Scientist: A lysine sits among hydrophobic residues at this site on our target, a cupin type-2 domain-containing protein.

Target: MYQLNRYNEMKITEVAQLESVKNPHNVDVRKVFEAPDTSAVVITLKPGESLKKHVTPVAVFFYVLEGTGVVETGEERQSVGRDSVVESPAMIAHTWKNESNAVVRILVVKILTTGKGKDTRLR

Starting nanobody: EVQLVESGGGVVQPGGSLRLSCAASGFTVSDYRMSWVRQAPGKGPEWVSSITAKSSYTYYADSVKGRFTISRDNSKNTLYLQMNSLRPEDTALYYCAREDGSGLGAIDKSSQGTLVTVSS

In silico complex, binder last:
Amino acid sequence: MYQLNRYNEMKITEVAQLESVKNPHNVDVRKVFEAPDTSAVVITLKPGESLKKHVTPVAVFFYVLEGTGVVETGEERQSVGRDSVVESPAMIAHTWKNESNAVVRILVVKILTTGKGKDTRLR
Amino acid sequence: EVQLVESGGGVVQPGGSLRLSCAASGFTVSDYRMSWVRQAPGKGPEWVSSITAKSSYTYYADSVKGRFTISRDNSKNTLYLQMNSLRPEDTALYYCAREDGSGLGAIDKSSQGTLVTVSS
């Protein structure tokens, strides 16, 4: 939704200039976008690093920015390289592993689905 | 030690109301996105509602929108789910969950669950 004046201004964020946030996976995670219904982070996995297996309450998708990572979702396991998108359903356990000799960078996007209850301020 | 302890479940007739509580210890509830999740007998877990850290934006699954309200009381460090106009398909084990602070959306702590039974 656009507002003509100040909401038409572009905002540019260089991910390399952000600080990693402390997290239970002990990997580099940087918050790159936050809005009421959408958030995004960039994960960097060094060779041998992995996320802990986890569940998200809402669906997410991943975009592999760099390298080739291994994604495990439920019973499925796949190597996924640069410029690929992986969709991960809500409430299904998943993880990413870097089994390669290079860094893997992944954009994670969480889409917070429609949630208007009784007359919330979110709409 | 991080703990989430829920209460308020029980048996109620269709059209009735219940209020679930989830008391948090070992962390400040308003610093985390918190969710309610339910699991009906024989089914997988289903997201119900979330409330964001600090700004208190709220989100609901379509199946409960207009009937359920998530909230928190920071003075009591407690999350709530007000459930109105209950239906038999709302019968489930309800538990609260905290998302980790990394922005990945991962559930890193959940309560044991409280049973809600909606029956005529």

Numbering is sequential along each chain, not by antibody convention.

Colleague: That lysine is K110, which forms a salt bridge with binder E99. Every structure here, and every gain, loss or tie, is computed rather than measured.

Scientist: Binder A106, in the CDR3 loop, rests against target H54. Does binding get worse or better with A106P?

Colleague: Worse, by prediction. No reliable pose emerges, but proline may restrict the backbone unfavorably. The starting design remains our reference, the best so far.

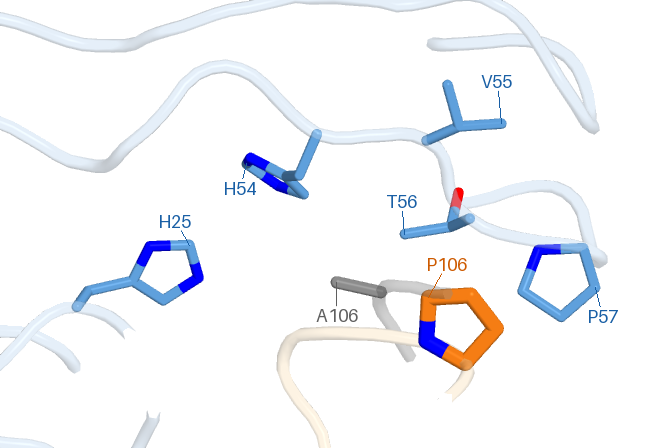
A106P near target H25, H54 and V55, with the old side chain gray, the new orange and target residues blue. Dashes in these pictures mark polar contacts in a single prediction; only those that persist from model to model count as bonds in the text.

Scientist: Binder T58, in CDR2, has no consistent target contact. Would T58K bind less well than the reference?

Colleague: No, it is expected to bind about as well, so T58 stays. Lysine finds no steady partner either, which probably explains the tie.

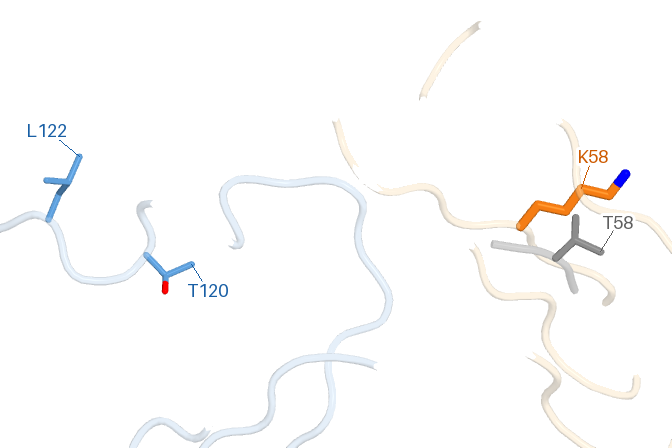
T58K with target T120 and L122.

Scientist: Binder L104 nestles against target H25, V41 and I43. Is the L104D variant worth pursuing?

Colleague: No, predicted binding is worse, and its placement is uncertain. A charged carboxylate probably sheds water at too high a cost in this largely hydrophobic patch.

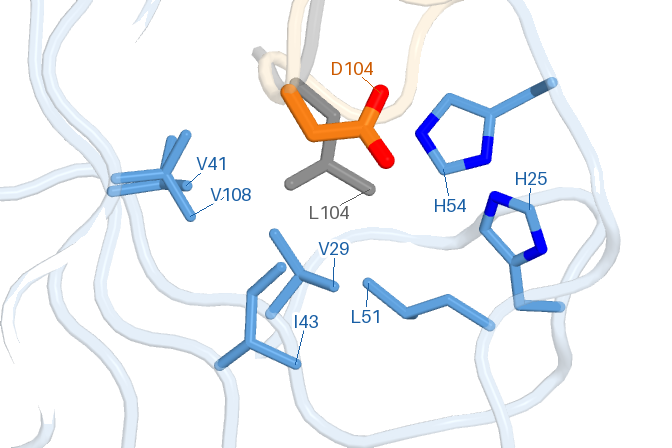
L104D among target H25, V41, I43 and V108.

Scientist: Binder S102 touches target N23. Verdict on S102L?

Colleague: Detrimental, as modelled. There is no dependable pose to inspect, though a branched, wholly nonpolar side chain may suit that polar neighbor poorly.

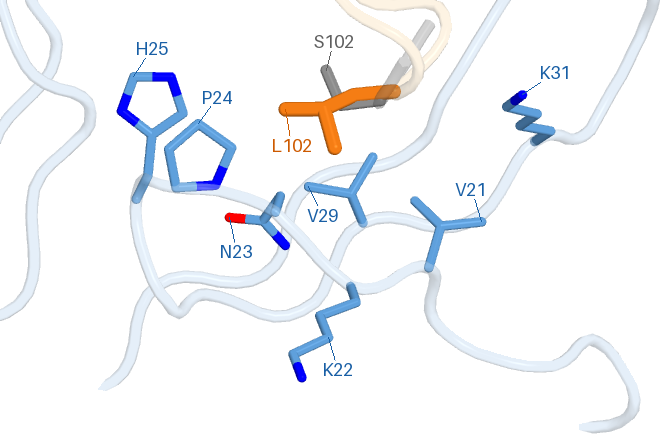
S102L beside target N23, P24 and H25.

Scientist: Binder D100 lies against target P24. Does D100N leave binding unchanged?

Colleague: No, computed binding goes down, with no convincing arrangement. Asparagine is similar in size but neutral, so the carboxylate may matter, although touching proline doesn't explain why.

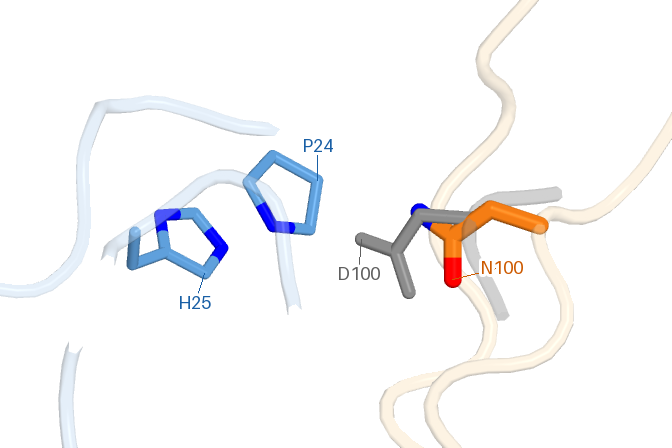
D100N near target P24 and H25.

Scientist: Binder G105 grazes target V55, T56, P57 and K110. Is binding worse or better with G105Y?

Colleague: Most likely worse, the prediction says. The complex is poorly defined; perhaps a ring cannot fit, or the loop needs glycine's flexibility.

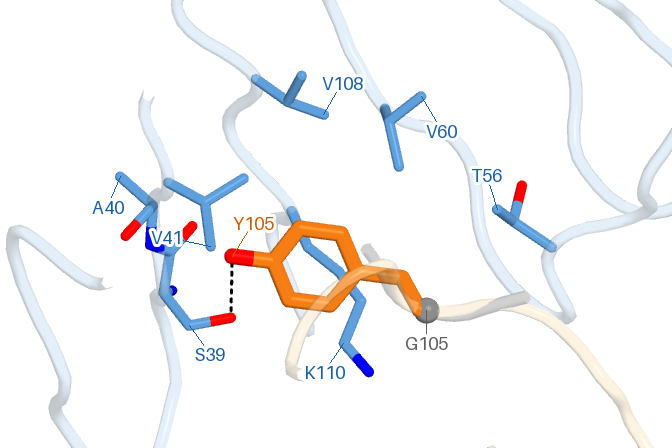
G105Y among target T56, V60, V108 and K110.

Scientist: Binder I107 contacts target P57 and M91 and hydrogen-bonds to V55, backbone to backbone. Would I107T bind less well than the reference?

Colleague: Yes, less well in the model, and without a trustworthy pose. Threonine could still make that backbone bond, so reduced hydrophobic packing is the likelier cause.

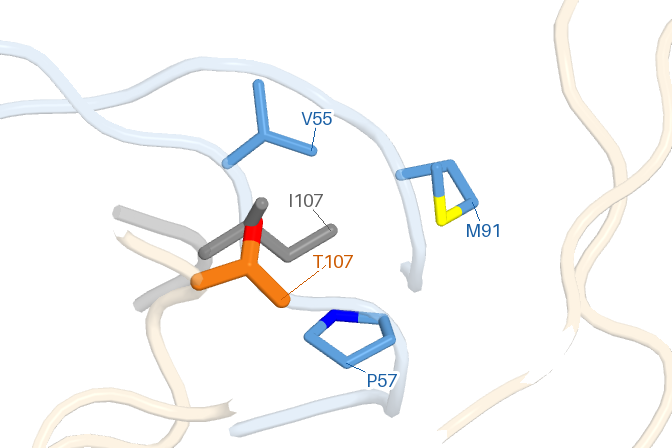
I107T with target V55, P57 and M91.

Scientist: Binder Y57, in CDR2, leans on target P36. Is Y57M worth pursuing?

Colleague: Not for binding, which is predicted to be about the same, so Y57 stays. Methionine also covers P36, suggesting that this contact needs no aromatic ring.

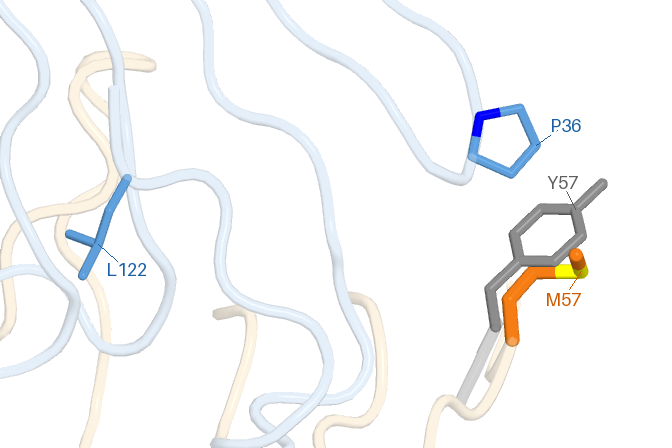
Y57M near target P36 and L122.

Scientist: Back to binder G105 and its light contact with target V55 through P57 and K110. Verdict on G105T?

Colleague: Detrimental in the calculations, again with no clear placement. Threonine and tyrosine both lose despite their different sizes, implying very little room or a backbone shape that favors glycine.

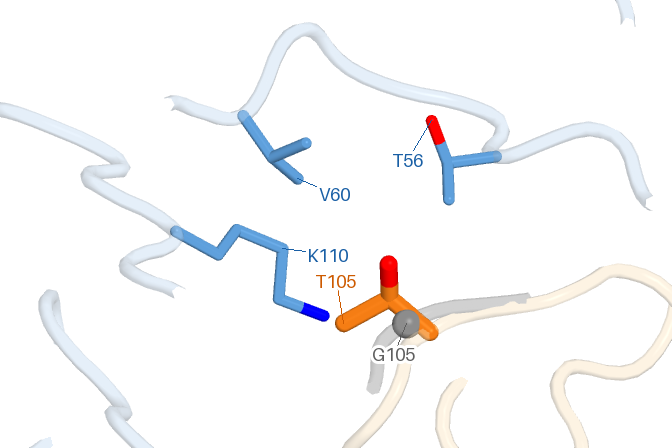
G105T beside target T56, V60 and K110.

Scientist: Binder G101 hydrogen-bonds through its backbone to target K31. Does G101N leave binding unchanged?

Colleague: No, predicted binding goes up, and this variant becomes the reference. N101 keeps the same bond, while binder D100 loses contact with target P24. These contacts don't explain the gain.

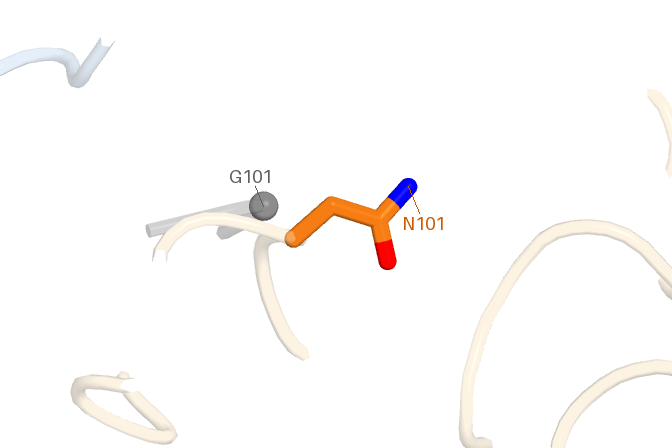
G101N, with no target residue close enough to draw.

Scientist: With N101 in place, binder S102 still touches target N23. Does binding get worse or better with S102Y?

Colleague: Better, by prediction, so the mutation joins the reference. Y102 spreads across target N23, P24 and H25 and hydrogen-bonds to H25. Binder E99 shifts its packing from target P57 to K110, and binder L104 loses target V41. A flat ring with a polar tip may suit this loop as leucine does not, though the leucine variant also lacks N101.

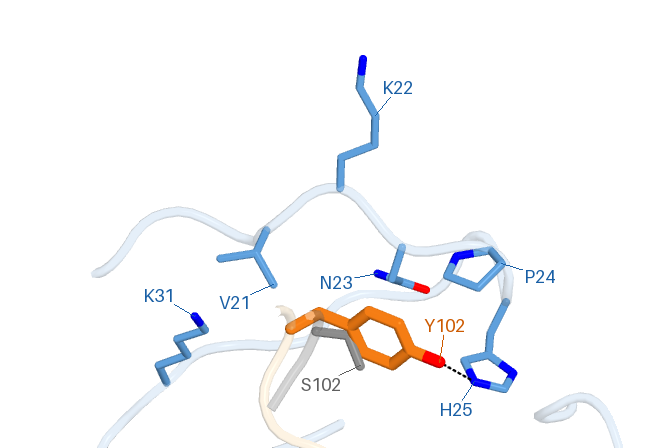
S102Y alongside target N23, P24 and H25.

Scientist: Binder A106 still meets target H54. Would A106L bind less well than the reference?

Colleague: Yes, it is expected to bind less well. Leucine still contacts only H54. Binder R33 and T52 lose contacts with target P36, while binder Y59 gains a hydrogen bond to its backbone, and E99's packing returns from target K110 to P57. The extra bulk may nudge the whole nanobody aside.

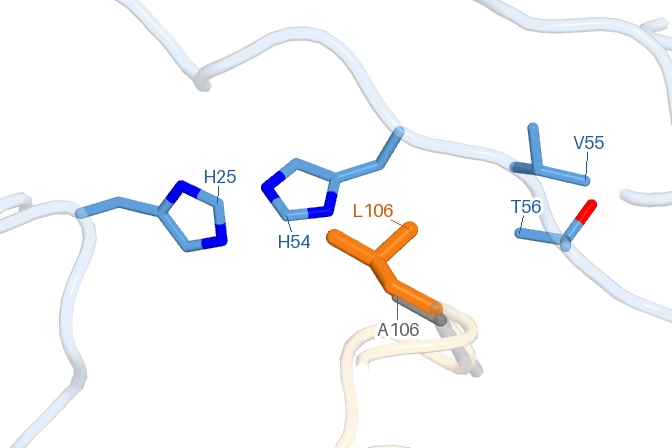
A106L near target H25, H54, V55 and T56.

Scientist: Binder R33, in CDR1, now forms a salt bridge with target E34, hydrogen-bonds to the A35 and P36 backbones, and presses against L112 and positively charged K110. Is R33T worth pursuing?

Colleague: Yes, modelled binding is better, making this the reference. T33 only brushes target L112, and binder S35 gains contact with target P57. Removing a bulky positive charge beside K110 plausibly outweighs the lost bonds.

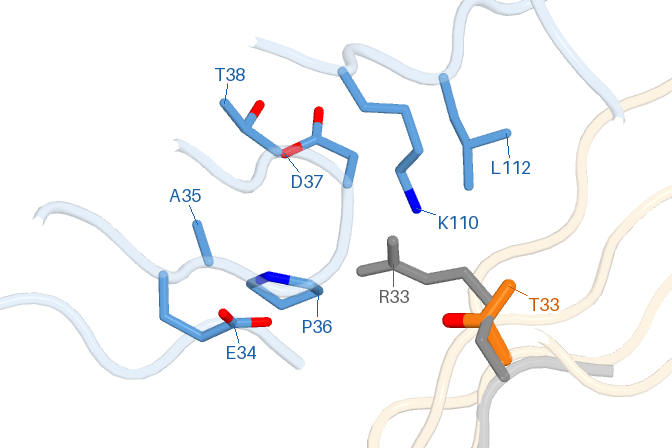
R33T with target E34, P36, K110 and L112.

Scientist: The backbone of binder G103 hydrogen-bonds to target S39. Verdict on G103S?

Colleague: Strongly detrimental, as computed. Serine touches target K31 and hydrogen-bonds to E34, but the S39 bond disappears, as does binder Y102's bond to target H25. Even a small side chain seems to displace this turn.

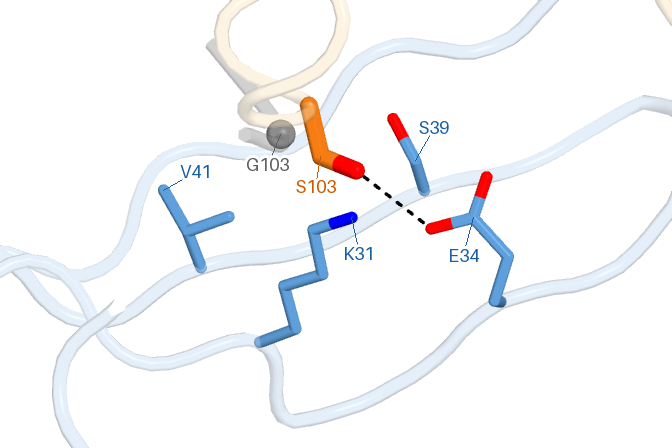
G103S among target K31, E34, S39 and V41.

Scientist: Binder Y102 covers target N23, P24 and H25, with a hydrogen bond to H25. Does Y102H leave binding unchanged?

Colleague: No, predicted binding goes down. Histidine keeps N23 and P24 but loses H25 entirely, probably because its reach is shorter. Binder E99 also trades packing against target K110 for P57, and binder K65 meets target G115.

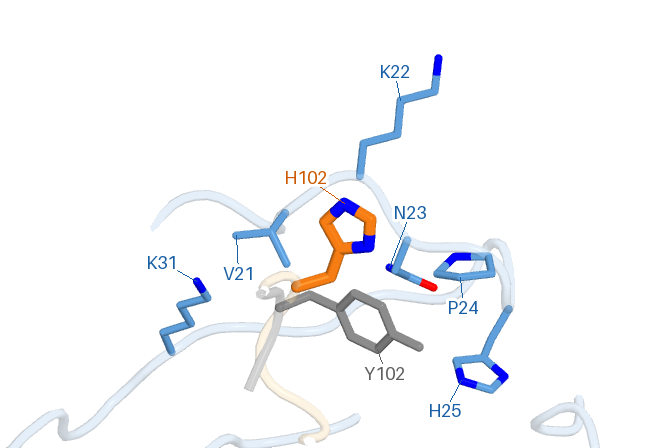
Y102H beside target N23, P24 and H25.

Scientist: Which design comes out best overall?

Colleague: G101N/S102Y/R33T, predicted to bind far better than the start, with moderate confidence in its interface.

Final sequence: EVQLVESGGGVVQPGGSLRLSCAASGFTVSDYTMSWVRQAPGKGPEWVSSITAKSSYTYYADSVKGRFTISRDNSKNTLYLQMNSLRPEDTALYYCAREDNYGLGAIDKSSQGTLVTVSS

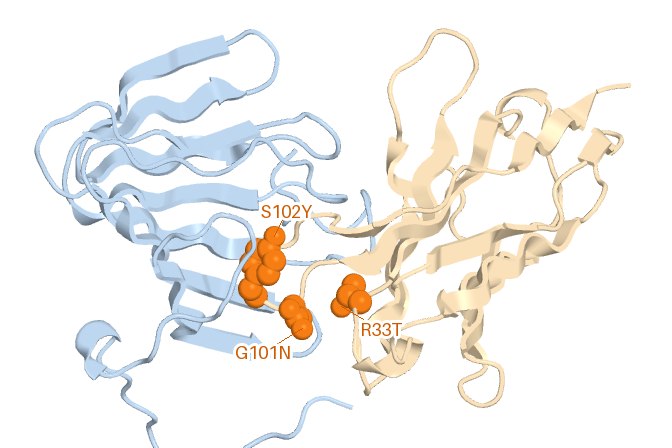
The final complex, with the target pale blue, the binder pale orange and the G101N/S102Y/R33T side chains as orange spheres.

Scientist: So what does this target want from a binder?

Colleague: The predictions favor a closely fitted CDR3. That means tyrosine at 102 to reach target H25, hydrophobic L104 against target I43 and V108, and I107 against target P57 and M91. Backbone hydrogen bonds from binder 101, 103 and 107 hold the loop to target K31, S39 and V55. Binder N101 and D100 are preferred for less obvious reasons.

Around target K110, the favored design offers acidic E99 and small, neutral T33. Binder framework residues V37, P45 and W47 cover target M91, P57 and V58, though no variant tests them or E99. Binder positions 57 and 58 each tolerate the one mutation tried.

In the binder, the predictions argue against arginine at 33, leucine or histidine at 102, aspartate at 104 and threonine at 107. They also favor keeping the loop's smallest residues small: alanine at 106, and glycine at 105 and especially 103.